The target was a helix-turn-helix domain-containing protein from Mycobacteriales.

Target sequence: MSTQRQPFAFAVPNPETRREIAQAVADGIPPEQLAAEFSISEATVRAYHSEFAGTQRRVQLLTADDREQILAGVRRGARSRYVRQYGEGVVDEICRAAGIPVD

Starting minibinder sequence: PSPEELQERKQRRTRALYEIARGLVARYPEASDEELNELARPEIEELAREEGPEAEALLLPRFHKAMVMFKENLREKRRRAQ

In silico complex, binder last:
């Protein structure tokens, strides 16, 4: 996440805004409308949505034990171990669903 | 109603919420989150009425996130325009 001056930077630098764009597509907002609104390409909007959709599918496939394991680990300060195993997106969605702040 | 019909109704509601948020942020770029929530309240309540009383509890948080998203975009557009 920490990028200085870079050859590449996200078109939408705020990751929560990227997630909300993706959520908006999932909720039925046309990608072309979001592209125009945020001054980004439709391809970028679809990429954000594709990653979000993949994350949601992975979350849906988790067992109750998996979810409990992630939450317990995050609560005891071992978040990075679970991010390495499940990916940051999956861990964040599990925490968000449980009401744990995603910082 | 079928699962497909329920999903389509939810998508229409979400589109309406996004348009309310986009319009209010554009019209009142200096308004606080609280002021925008109050300006939106009658329209959100109307959307909730069409779907049932439980829908308002779901719609308000969704509106807030959309509103914040559009405010952030407006700030970024201003920053780029200097």
């Amino acid at each position: 996440m920490s990028t200085q001056r870079q050859p590449f930077a996200f078109a939408v630098p705020n990751p929560e805004t990227r997630r909300e764009i993706a959520q908006a597509v999932a909720d039925g907002i046309p990608p072309e409308q979001l592209a125009a609104e945020f001054s980004i390409s439709e391809a970028t909007v679809r990429a954000y949505h594709s990653e979000f959709a993949g994350t949601q599918r992975r979350v849906q496939l988790l067992t109750a034990d998996d979810r409990e394991q992630i939450l317990a680990g995050v609560r005891r300060g071992a978040r990075s171990r679970y991010v390495r195993q499940y990916g940051e997106g999956v861990v964040d969605e599990i925490c968000r669903a449980a009401g744990i702040p995603v910082d | 109603p079928s699962p497909e019909e329920l999903q389509e109704r939810k998508q229409r509601r979400t589109r309406a919420l996004y348009e309310i948020a986009r319009g209010l942020v554009a019209r009142y770029p200096e308004a606080s989150d609280e002021e925008l929530n109050e300006l939106a309240r009658p329209e959100i309540e109307e959307l909730a009425r069409e779907e049932g009383p439980e829908a308002e509890a779901l719609l308000l948080p969704r509106f807030h996130k959309a509103m914040v998203m559009f405010k952030e975009n407006l700030r970024e557009k201003r920053r780029r325009a200097q």

All structures and outcomes described here were predicted by computation, and none was measured.

## Trial 1: Q11H, T14E, N73V

Judged against the starting sequence, the Q11H, T14E, N73V variant had a far looser predicted hold on the target. Binder Gln11 and Thr14 had rested against target Gly28 and Asp27, while binder Asn73 hydrogen-bonded to the backbone of target Glu37 and touched Phe38. The variant could not be placed reliably, but valine's side chain cannot form that bond, and the new glutamate may have repelled Asp27. The starting design remained the parent sequence, to be replaced only by a variant that improved on it.

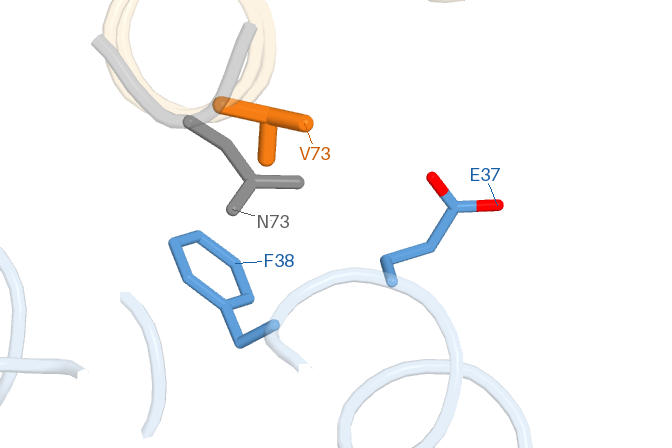
N73V beside target Glu37 and Phe38, with the old side chain gray, the new one orange and target residues blue. Each close-up shows one of several predicted models, with close polar atoms joined by dashes; a bond that most other predictions lack is treated as absent in the text.

## Trial 2: R62P, F70D

Relative to the parent sequence, R62P with F70D was predicted to strongly disfavor complex formation. Binder Arg62 had formed a salt bridge with target Asp27, and binder Phe70 had lain against target Glu37 and Phe38. No dependable complex emerged. Proline removed the positive charge and may have distorted helix 3, while aspartate probably suited neither an acidic nor an aromatic neighbor.

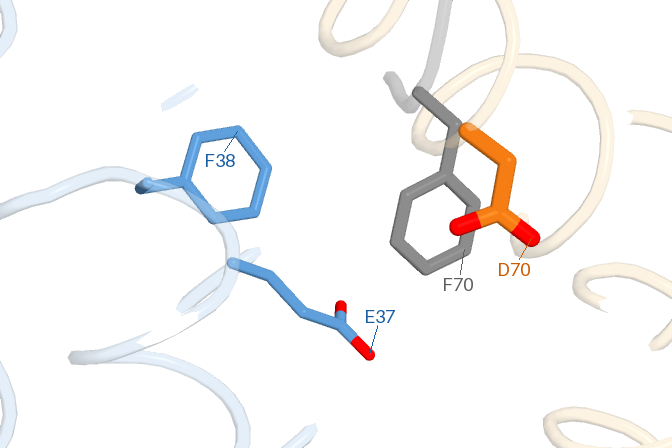
F70D with target Glu37 and Phe38.

## Trial 3: F70M, E72A

With F70M and E72A, the complex was expected to form less readily. The new contacts were uncertain. Methionine is hydrophobic but may have fitted target Phe38 less well than a flat ring did. Alanine also removed the side chain that had grazed target Asn14 and Thr17, so either mutation could have been responsible.

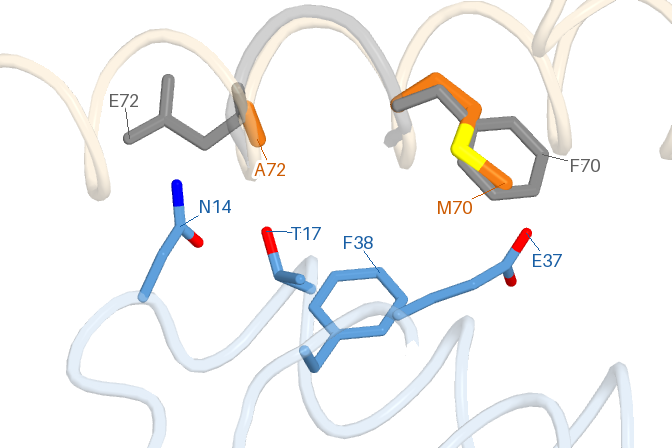
F70M and E72A with target Asn14, Thr17, Glu37 and Phe38.

## Trial 4: E19A, R22M, K77H

In the model, E19A, R22M and K77H made the binder much less sticky toward the target. Binder Glu19 had hydrogen-bonded to target Gln33. Target Glu37 had touched binder Arg22 and accepted a backbone hydrogen bond from binder Lys77. The variant's position was unresolved, though losing positive charge around Glu37 was a plausible cost.

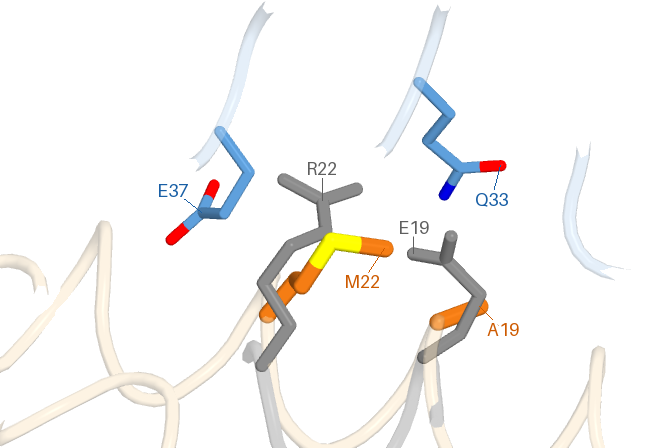
R22M and E19A with target Gln33 and Glu37.

## Trial 5: E4K

E4K gave essentially no change in predicted binding and was not kept. Neither glutamate nor lysine made lasting contact with the target from this position early in helix 1, which probably explained why the charge reversal mattered so little.

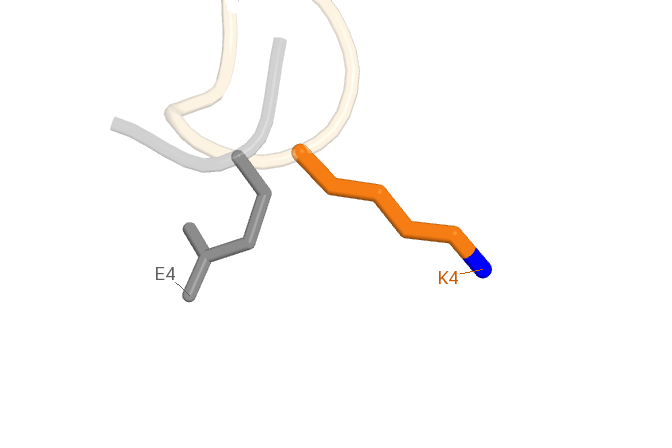
E4K, with the old binder laid onto the new pose and no target residue close enough to draw.

## Trial 6: R15E, Y18E, E19H

Per the model, R15E, Y18E and E19H sharply lowered affinity. On helix 1, binder Arg15 had leaned on target Ile29 and Pro30, binder Tyr18 had covered target Ala24 and Ile29, and binder Glu19 had bonded to target Gln33. No trustworthy arrangement was found. Replacing a ring with a carboxylate over a nonpolar patch was a likely penalty, although it was not tested alone.

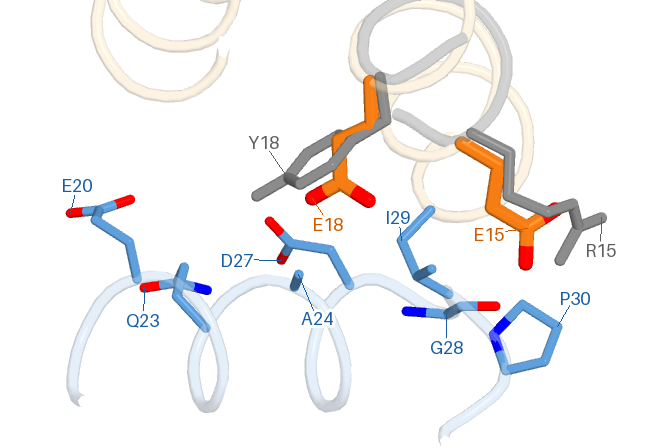
Y18E and R15E, laid onto the earlier design's pose, near target residues including Ala24, Ile29 and Pro30.

## Trial 7: R62Y, K65W, E72H

Compared with the parent sequence, the R62Y, K65W, E72H variant had a much weaker modelled grip. Tyrosine could not reproduce the salt bridge to target Asp27, and bulky tryptophan replaced a lysine that had lain against target Glu20. Histidine altered a marginal contact with target Asn14 and Thr17. Lost charge pairing and crowding were possible causes, but the new geometry was unclear.

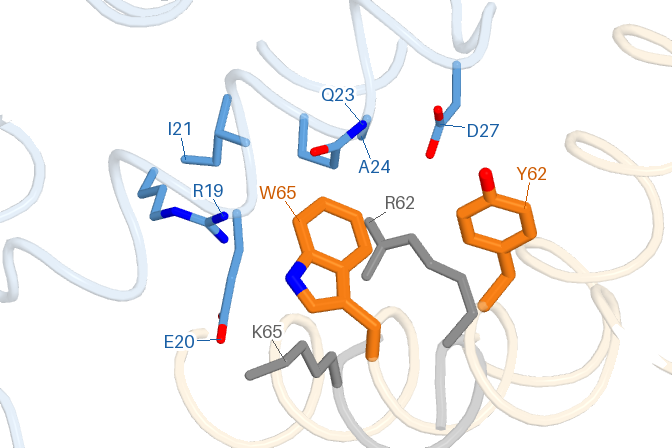
K65W and R62Y near target residues including Glu20, Gln23 and Asp27.

## Trial 8: K65R, N73Q

K65R with N73Q was computed to disfavor the complex heavily. Both mutations preserved chemical character, one beside target Glu20 and the other beside target Glu37 and Phe38, yet no clear binding mode remained. Backbone hydrogen bonds demand precise spacing, so glutamine may have been too long to substitute for binder Asn73.

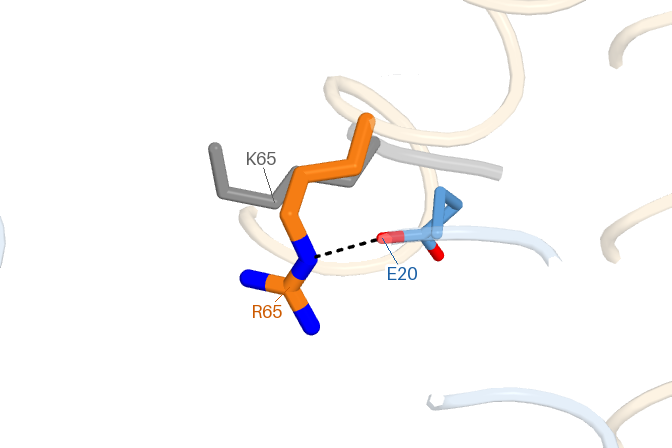
K65R with target Glu20.

## Trial 9: E72R, N73K

After E72R and N73K, the binder was predicted to associate less readily. Long, positive side chains replaced the glutamate near target Asn14 and Thr17 and the asparagine bonded to target Glu37. Their contacts could not be assigned, but the result suggested that positive charge did not automatically help against this acidic surface.

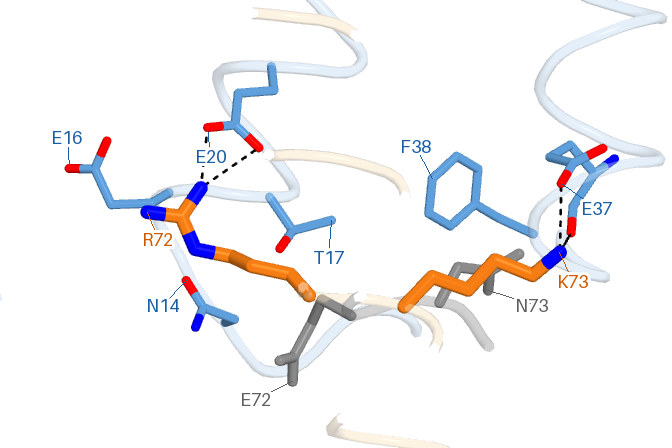
N73K and E72R near target residues including Asn14, Thr17, Glu37 and Phe38.

## Trial 10: R15D, F70H, N73V

R15D, F70H and N73V left the modelled binder far less inclined to stick, with no well-defined placement. Aspartate offered less reach toward target Ile29 and Pro30, histidine brought a more polar ring to target Phe38, and valine lacked the amide that had bonded to target Glu37. Any of these could have contributed.

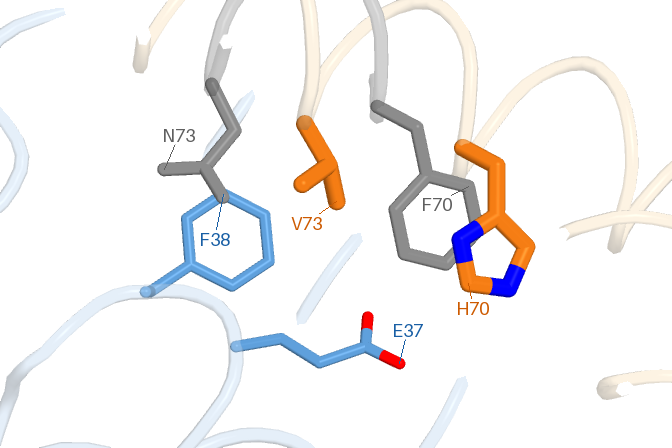
N73V and F70H with target Glu37 and Phe38.

## Trial 11: E72P

E72P produced a far worse predicted binder. Binder Glu72 had only brushed target Asn14 and Thr17, so lost contact seemed insufficient to explain why the variant lacked a credible pose. Proline has no backbone amide hydrogen and probably disturbed helix 3, which carried the binder's contacting residues Met69, Phe70 and Asn73.

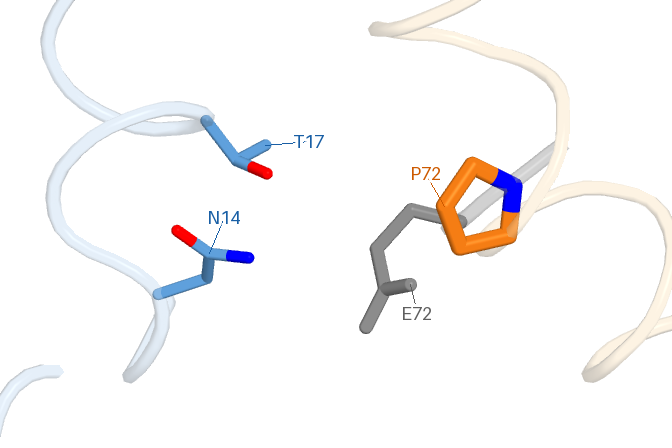
E72P with target Asn14 and Thr17.

## Trial 12: K65R, F70H, N73K

According to the model, K65R, F70H and N73K reduced affinity. The original residues had met target Glu20, Glu37 and Phe38, whereas their replacements could not be located with confidence. The loss again suggested a preference for binder Phe70 and Asn73, without isolating either.

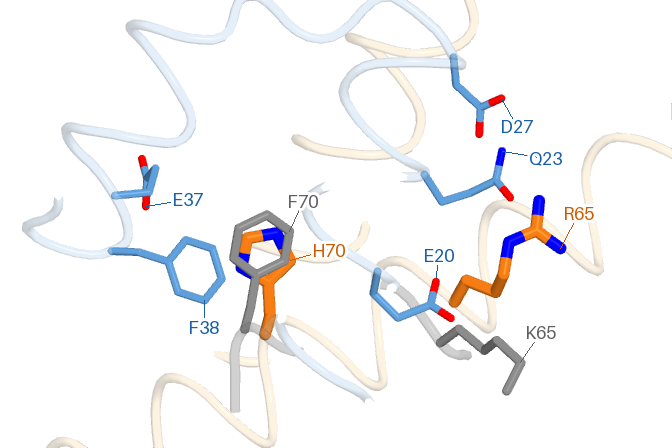
K65R and F70H near target residues including Glu20, Glu37 and Phe38.

## Trial 13: Y18F, F70L

Set against the parent sequence, the Y18F, F70L variant had a looser computed hold. Binder position 18, which had covered target Ala24 and Ile29, lost its hydroxyl, and position 70 lost its ring beside target Phe38. The resulting interface was uncertain, but hydrophobicity alone appeared insufficient in at least one of these places.

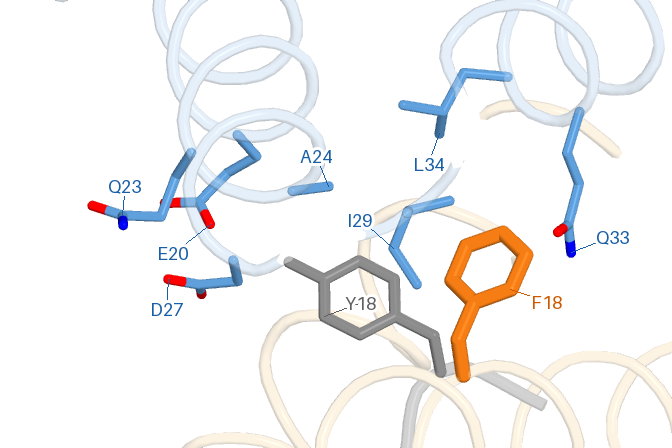
Y18F near target residues including Glu20, Ala24 and Ile29.

## Trial 14: Q11H, D33E, K65G

Relative to the parent sequence, Q11H, D33E and K65G were predicted to favor complex formation. Binder His11 lay against target Gly28 as glutamine had, and binder position 33, in helix 2, had no stable target contact before or after. Binder Gly65 only skimmed target Glu20, where lysine had packed. Removing the lysine may have made room for neighbors, but the contacts did not explain the gain. This variant became the parent sequence.

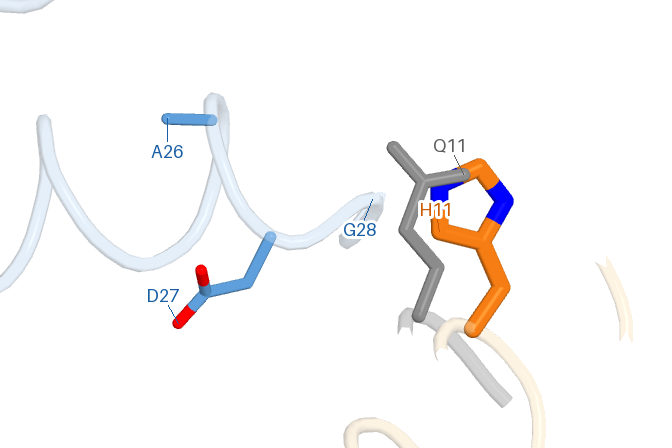
Q11H with target Ala26, Asp27 and Gly28.

## Trial 15: R15E, E19A

With R15E and E19A added, the complex was expected to form more readily, and both were carried forward. Binder Glu15 retained arginine's contact with target Ile29, while Ala19 gave up an already faint contact with target Gln33. The binder also shifted: its Gln7 gained hydrogen bonds to the backbone of target Ala26 and Asp27, its Lys10 reached Asp27, and its Tyr18 left target Ile29. The new contacts may have outweighed those lost.

Each mutation had appeared in an unsuccessful combination, in trial 4 or 6, which showed the risk of judging one mutation by its group.

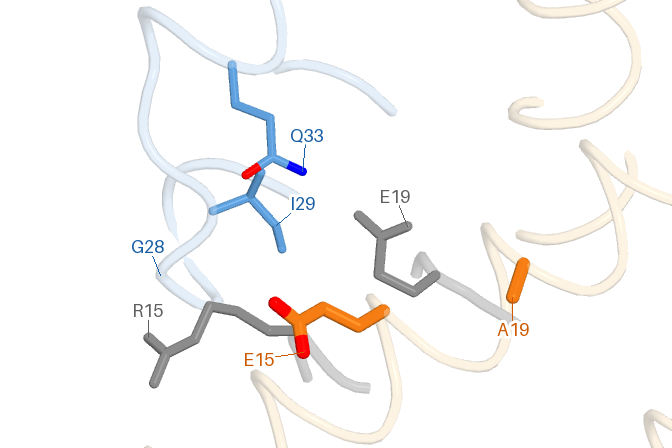
R15E and E19A with target Gly28, Ile29 and Gln33.

## Trial 16: L58E

L58E yielded a better predicted binder and joined the parent sequence. Neither side chain at this helix 3 position touched the target consistently, so direct contacts offered no explanation. An indirect effect on the binder's fold or positioning was possible.

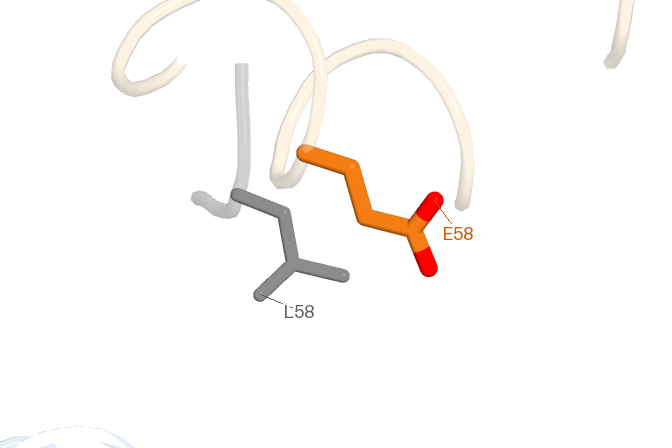
L58E, with no target residue close enough to draw.

## Trial 17: R62K

Per the model, R62K greatly lowered affinity, and it was discarded. Binder Arg62 had formed salt bridges with target Glu20 and Asp27, whereas lysine retained only Asp27. Since the charge was unchanged, the likely difference was arginine's broad guanidinium group, which could span carboxylates that lysine's compact amine could not.

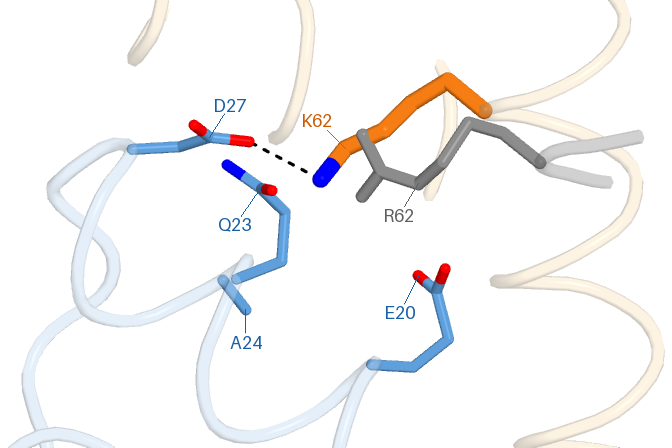
R62K with target Glu20, Gln23, Ala24 and Asp27.

## The final design

The best design came from trial 16 and carried Q11H, R15E, E19A, D33E, L58E and K65G. It was predicted to bind far better than the starting design, with a confidently modelled interface.

Final sequence: PSPEELQERKHRRTEALYAIARGLVARYPEASEEELNELARPEIEELAREEGPEAEAELLPRFHGAMVMFKENLREKRRRAQ

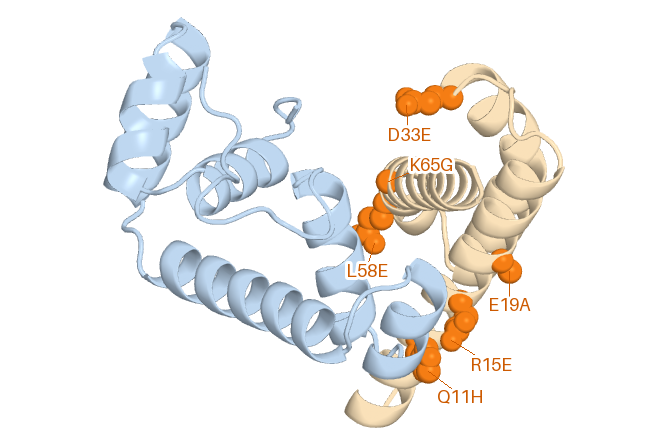
The final complex, with the target pale blue, the binder pale orange and side chains that differ from the start as orange spheres.

## What the target wanted

The predictions most clearly favored arginine at binder position 62, bridging target Glu20 and Asp27. Binder Arg22 supplied another salt bridge, to target Glu37. Nonpolar contact came from binder Tyr18 on target Ala24 and, once again, Ile29, from binder Met69 on target Ile21 and Phe38, and from binder Phe70 on Phe38. Tyr18 also hydrogen-bonded to target Glu20, so a hydroxyl-bearing ring seemed to suit that site.

Other hydrogen bonds linked binder Asn73 to the backbone of target Glu37, binder Gln7 and Thr14 to target Asp27, and binder Glu72 to target Asn14 and Thr17. Binder His11 and Glu15 lay against the target loop containing Ile29. Small residues at binder positions 19 and 65 were favored in combination with other mutations, and glutamate at 58 as a single change.

The predictions argued against proline in helix 3 and lysine at binder position 62. Every variant that replaced binder Tyr18, Phe70 or Asn73 also fared worse, although always alongside other mutations, so the favored choice was to keep those aromatic rings and that short amide.